# Substitutions in a minibinder against a Haladaptatus DUF7344 protein

The target was a DUF7344 domain-containing protein from Haladaptatus: MPFDTLSENDRDAERWKTSATPDLDTLFTVFSNELRRETLFALQGEDRALSLSDLVGRLEGGTDERIRTSLVHAHLPMLEEARLVTWNRAQESVEMESFPEKYHRLLATVDRTA

The starting design was a helical minibinder of 91 residues: SEEREKKRAEILDAMAGYLGPLANALEGVEEEIPEEFKKKLLKRAKKFFGEFASEEAFKELEKKLKKAKTAEEVIEAVLEFFKKILKRNFN

This is the structural model for those sequences.
Amino acid sequence: MPFDTLSENDRDAERWKTSATPDLDTLFTVFSNELRRETLFALQGEDRALSLSDLVGRLEGGTDERIRTSLVHAHLPMLEEARLVTWNRAQESVEMESFPEKYHRLLATVDRTA
Amino acid sequence: SEEREKKRAEILDAMAGYLGPLANALEGVEEEIPEEFKKKLLKRAKKFFGEFASEEAFKELEKKLKKAKTAEEVIEAVLEFFKKILKRNFN
């Protein structure tokens, strides 16, 4: 289907990709928090799920207890809803969905310039 | 200085928060980028960087986004905007 038919209104602009991609407003909300971004980076290098304990141990910004509480009650639910992670509550593990390689390169570019 | 380092961290944090949605939404997109998407990017840039960017930098971003047709061109416009923010605040 030609892309031109999808650029004709706001709803089409927000949904011109497949339904598997979260809408832009959701993405801005999810990425607005540093701990959620660091969670994605900790998971990115892994080809398997991380235990929640291992994930907490890789993150900074508080005590392990404080970080765990934030992940369980706020951040993992948000990342899961945005389909960026799979959270297995029974096994207490987290695995990242496919994540765009471009994000890494863009952040590296910004870090070098700053 | 400690004040300079805190400001730098705030700017880099905002940039990371802005780039995530951009990278995710544009992953694998080879089609022309809709105007409404680019308008949302500009609106969000004003919220993220209003404290750090000049009015001229926002006008230049708007102009480049209006001309940008591909994902790469949109990303380039944003990165050029970021360079101006960094130069203004840390030069």

The site was largely helical, with hydrophobic target residues (L27, F28, F31, Y103, L106, V110) alongside charged ones (D25, E34, R37). The binder met it mainly through helices 1, 2 and 4. All statements about binding rest on a computed rating of the interface, and the structures too were predicted rather than measured. Each trial altered the parent sequence, meaning the best design up to that point.

Trial 1. N24->F + E31->V scored above the starting design and became the parent sequence. On helix 1, N24 had touched target L27 and made a backbone hydrogen bond to K17. The phenylalanine instead reached a hydrophobic pocket of target L27, F31, L84, M96, F99 and P100. Filling it probably helped, although V31, in a loop, also gained contact with target D12.

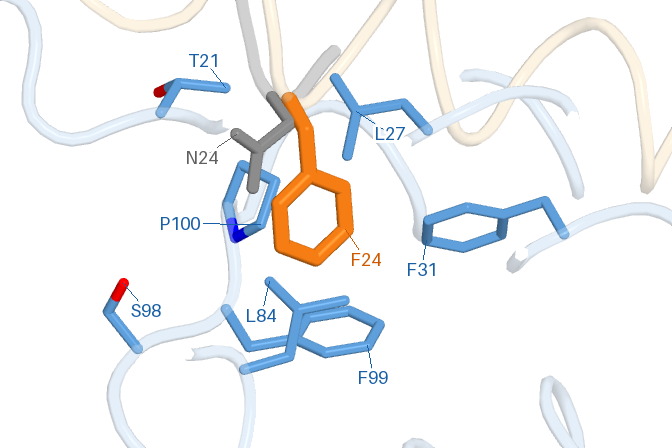
N24->F beside target L27, F31, L84 and F99, with the old side chain gray, the new one orange and target residues blue. Each close-up shows one of several predicted models, with close polar atoms joined by dashes; a bond that most other predictions lack is treated as absent in the text.

Trial 2. D13->E + R44->L scored far below the parent sequence. Either acid at position 13 paired with target R37. On helix 2, leucine kept the contact with target F28 but gave up the salt bridge to D25, the likelier cause of the decline.

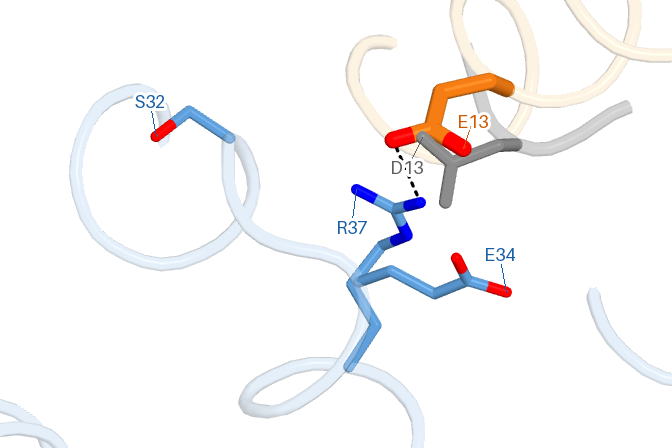
D13->E beside target S32, E34 and R37.

Trial 3. P21->Y + R44->I underperformed badly in silico. The complex could not be modelled with confidence, so the new contacts are unknown. Tyrosine may have been too large for the proline's place against target L27, F28 and F31, and isoleucine cannot pair with target D25.

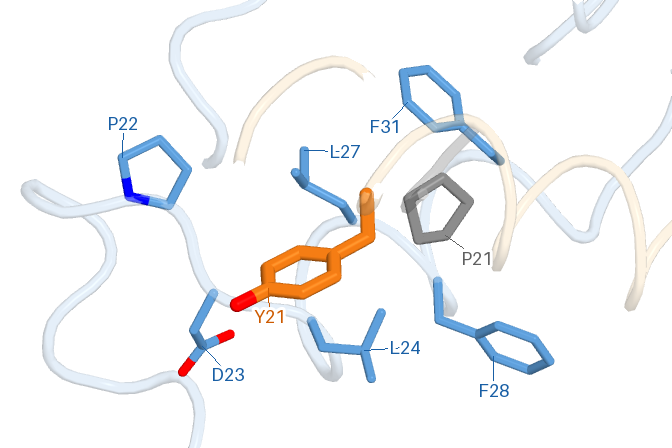
P21->Y with target L27, F28 and F31.

Trial 4. With F24->L + V29->N, the design scored below the parent sequence. The smaller leucine no longer reached target F31, M96 or F99, while the loop asparagine only grazed target W16, where valine had rested. Either loss of nonpolar contact could have been responsible.

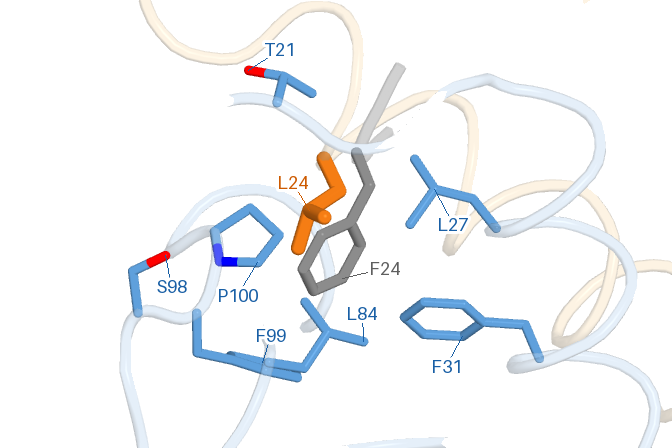
F24->L among target L27, F31, L84 and P100.

Trial 5. F48->H + L86->N scored about level with the parent sequence and was not kept. Histidine preserved a ring against target F28. On helix 4, asparagine exchanged packing against target T113 and A114 for a hydrogen bond to T113. Both positions seemed to tolerate polarity.

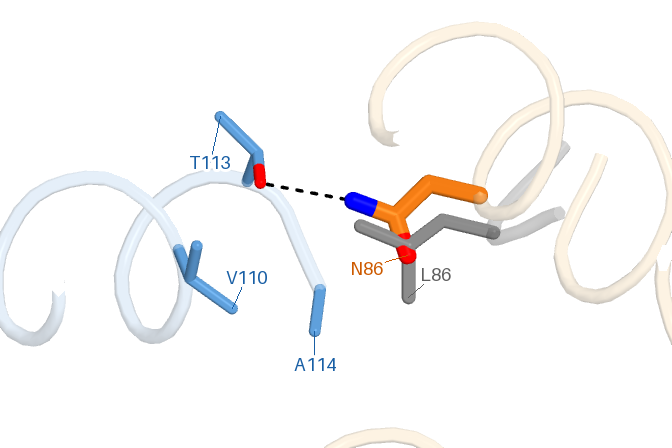
L86->N near target V110, T113 and A114.

Trial 6. A16->E + A25->G outperformed the parent sequence in silico and was carried forward. Like alanine, E16 lay against target R37 and made a backbone hydrogen bond to Y103. It added a salt bridge to R37 and reached target F41 and L107, despite approaching the like-charged E38. G25 replaced a scarcely engaged alanine and formed a backbone hydrogen bond with target K17. Either helix 1 substitution might have supplied the gain.

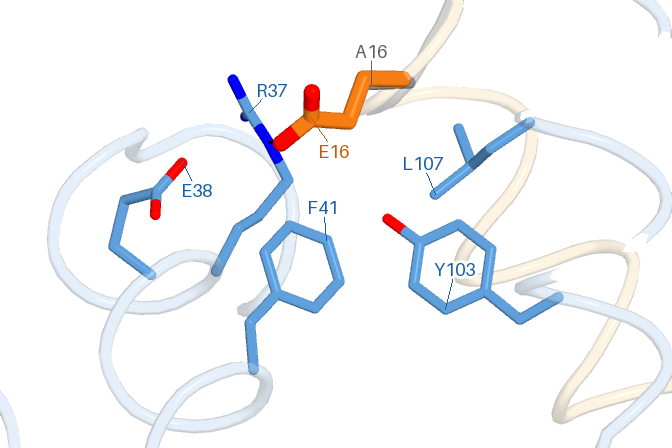
A16->E with target R37, E38, F41 and L107.

Trial 7. D13->S + E27->D made little difference in silico, and the parent sequence stood. Serine replaced the salt bridge to target R37 with a hydrogen bond and removed a charge near target E34, effects that may have cancelled. The shorter acid at position 27 still touched target P100.

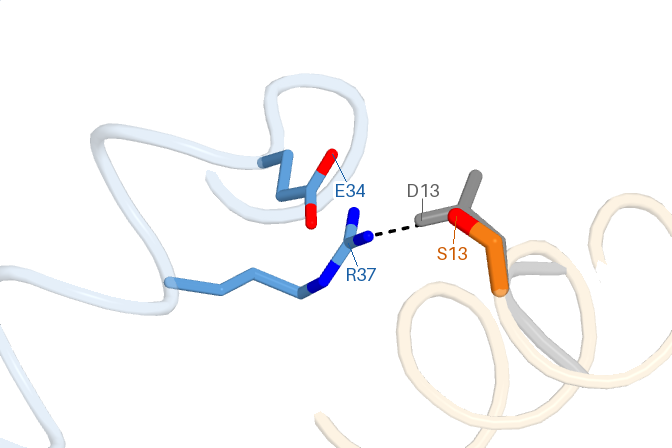
D13->S beside target E34 and R37.

Trial 8. G17->A + F24->N + G25->A scored far below the parent sequence. A17 gained contact with target R37, but N24 retained only L27 of the target pocket, and A25 lost the backbone bond to target K17. The binder shifted, shedding contacts with target K102, L106 and T113. Emptying the pocket was a plausible main cause.

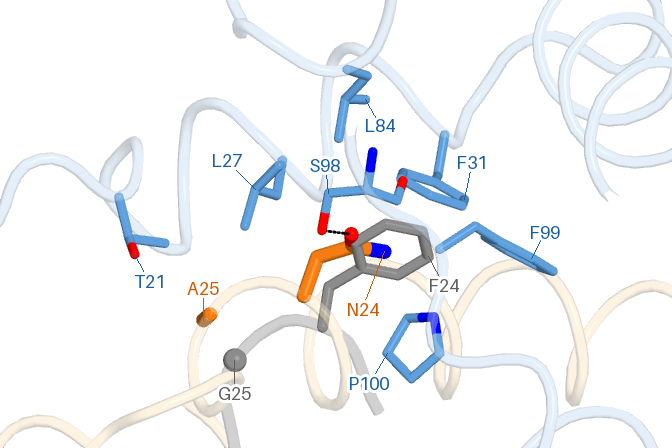
F24->N + G25->A with target T21, L27, F31 and F99.

Trial 9. D13->R + G17->Y + F24->Y underperformed by a wide margin in silico. R13 made no stable contact, and both binder salt bridges to target R37 disappeared. Y17 put a large ring against target F31 and S32, with a hydrogen bond to the backbone of F28. Y24 kept the target pocket contacts apart from M96. Charge reversal, crowding or a hydroxyl in nonpolar surroundings could each have contributed.

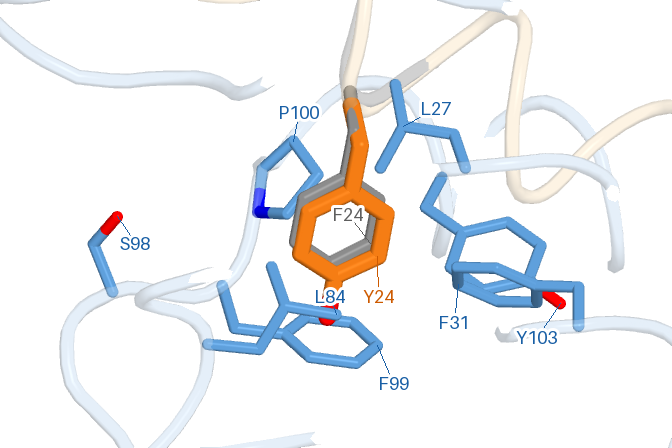
F24->Y among target F31, L84, F99 and Y103.

Trial 10. The variant G20->L + A23->I + L26->W scored far below the parent sequence. All three enlarged side chains gained target contacts: L20 with F31, R37 and F41, I23 with P100 and L107, and W26 with W16. However, binder E16 lost its backbone bond to target Y103 and its contact with L107, suggesting that the bulk disturbed the seating of helix 1.

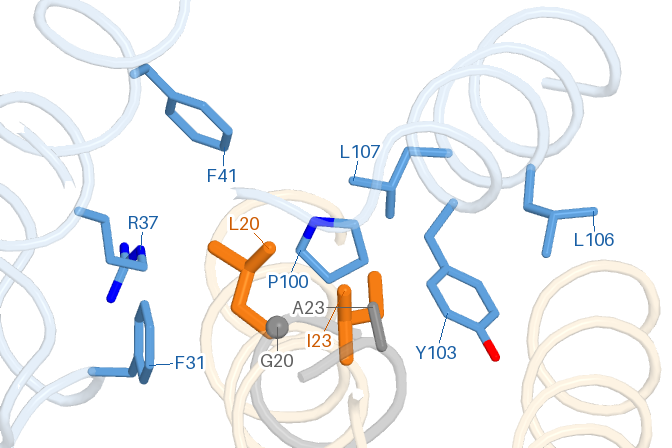
G20->L + A23->I facing target F31, R37, F41 and Y103.

Trial 11. L12->I + F24->R greatly underperformed the parent sequence in silico. Position 12 still touched target A114. Arginine reached target T21 but lost F31, M96, F99 and Y103, consistent with a charged group being ill suited to the hydrophobic pocket.

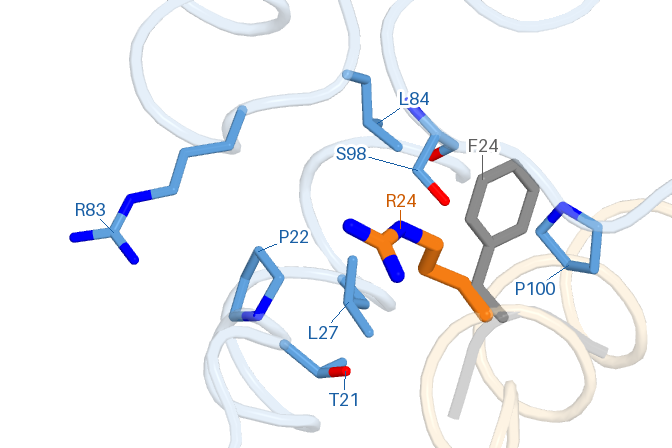
F24->R with target T21, L27, L84 and P100.

Trial 12. F24->L + E27->K scored far below the parent sequence. Leucine stayed in the pocket without reaching target M96 or Y103, and binder G25 lost its bond to target K17. K27 formed a salt bridge with target E97, but any benefit was apparently outweighed.

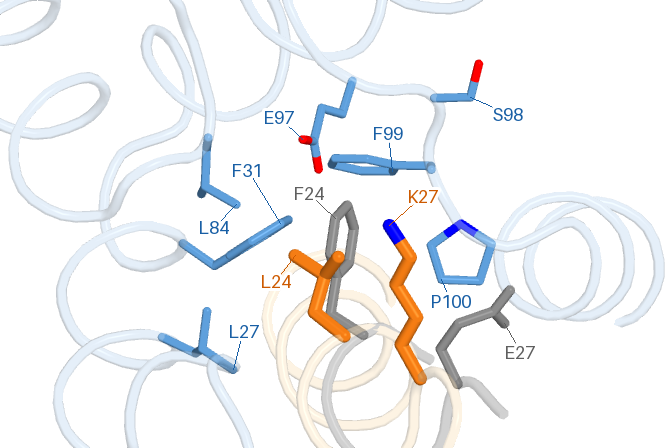
F24->L + E27->K near target F31, L84, E97 and P100.

Trial 13. P21->A + R44->H + L86->I scored above the parent sequence and replaced it. A21 kept the contacts with target L27, F28 and F31, and I86 those with target T113 and A114. H44 stayed against target F28 and hydrogen-bonded to D25, which gained a salt bridge from binder K43. Alanine suits a helix better than proline and may have relieved strain, but its effect was not isolated.

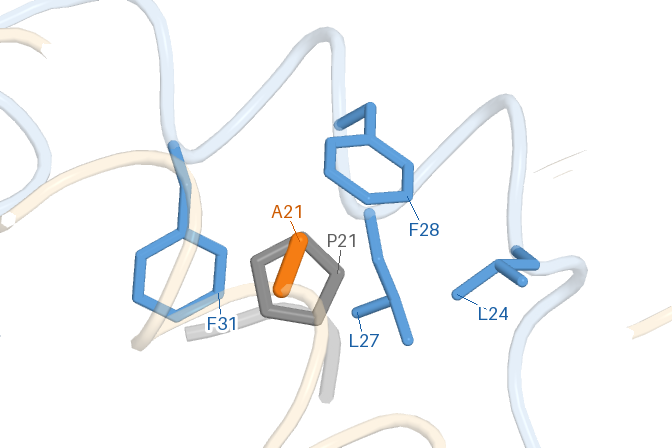
P21->A against target L24, L27, F28 and F31.

Trial 14. After M15->F + A21->S, the design scored much as before, so neither was retained. F15 rested on target V110, which methionine had hardly reached. Serine lost target F31 but hydrogen-bonded to the backbone of L27, suggesting that another small residue could serve at position 21.

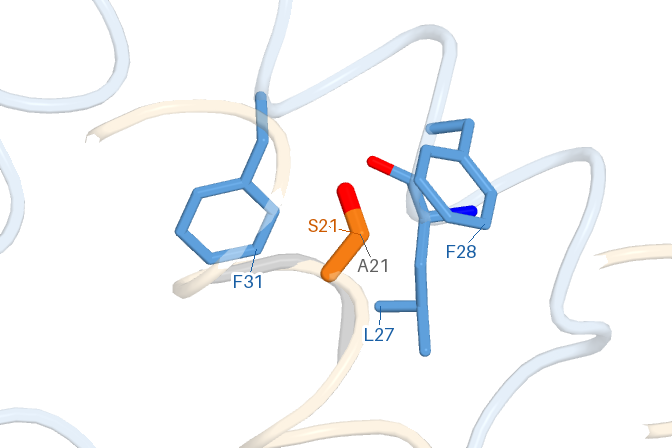
A21->S beside target L27, F28 and F31.

Trial 15. E30->R + K43->V + I75->T roughly matched the parent sequence in silico and was set aside. Loop position 30 had little contact in either form. V43 gave up the salt bridge to target D25, which binder K40 and H44 still engaged, perhaps making it dispensable. On helix 4, T75 touched target L106 as well as K102.

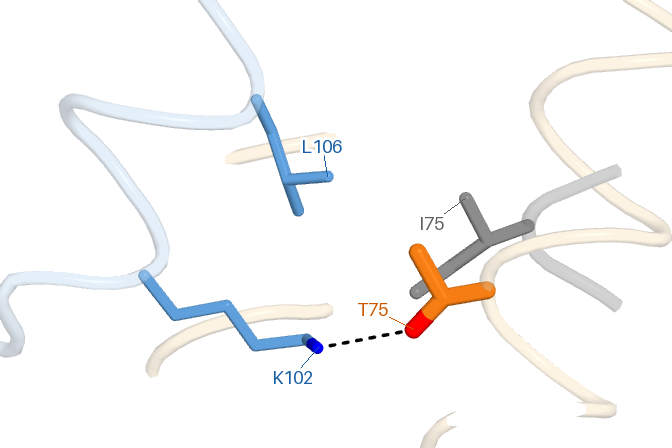
I75->T near target K102 and L106.

Trial 16. E16->A + H44->R scored on a par with the parent sequence, which was retained. A16 kept only the backbone bond to target Y103, while R44 restored its salt bridge to target D25. The reversions may have offset each other, or E16 and H44 may have contributed little to the earlier gains.

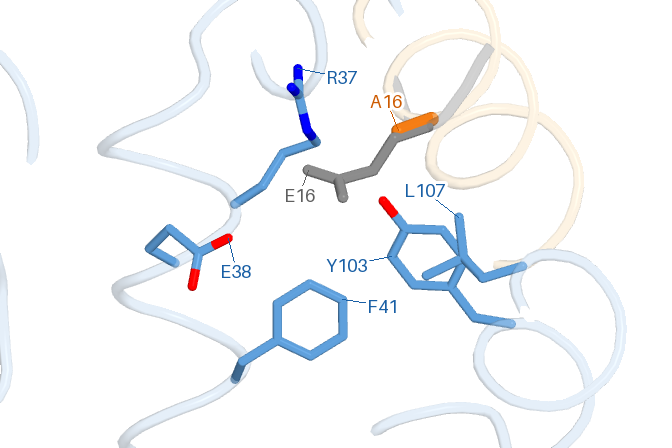
E16->A with target R37, F41, Y103 and L107.

The best design came from trial 13 and scored far above the start, with a confidently predicted interface. It carried N24->F + E31->V + A16->E + A25->G + P21->A + R44->H + L86->I.

Its sequence was: SEEREKKRAEILDAMEGYLGALAFGLEGVEVEIPEEFKKKLLKHAKKFFGEFASEEAFKELEKKLKKAKTAEEVIEAVLEFFKKIIKRNFN

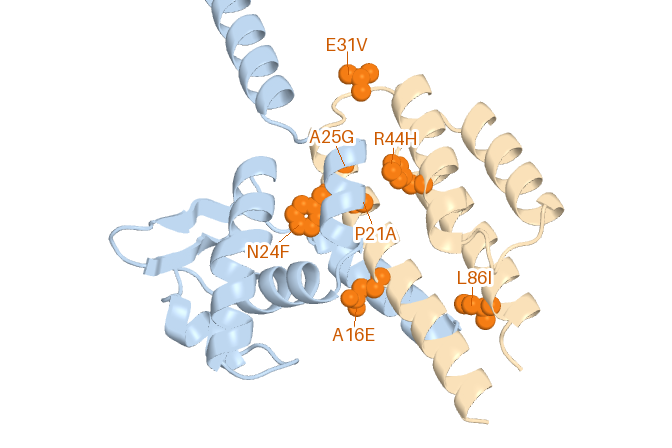
The whole final complex, with the target pale blue, the binder pale orange and side chains that differ from the start as orange spheres.

Because substitutions were always combined, preferences at single positions remain inferences. The predictions most consistently favored phenylalanine at binder position 24, in the target pocket around F31, L84, M96 and F99; every variant replacing it with leucine, asparagine, tyrosine or arginine scored lower. They also favored a small residue at position 21, against target L27 and F28, and histidine or arginine at position 44, able both to lie on target F28 and to bond with D25. Acids at positions 13 and 16 complemented target R37, though each could be lost with little change. Binder Y18, L19 and F82 supplied further hydrophobic contact but were never varied, while positions 48, 75 and 86 tolerated polar residues. The predictions argued against aliphatic residues at position 44, a positive charge at position 13, and added bulk at positions 17, 20, 21 and 23, where helix 1 lay close to the target.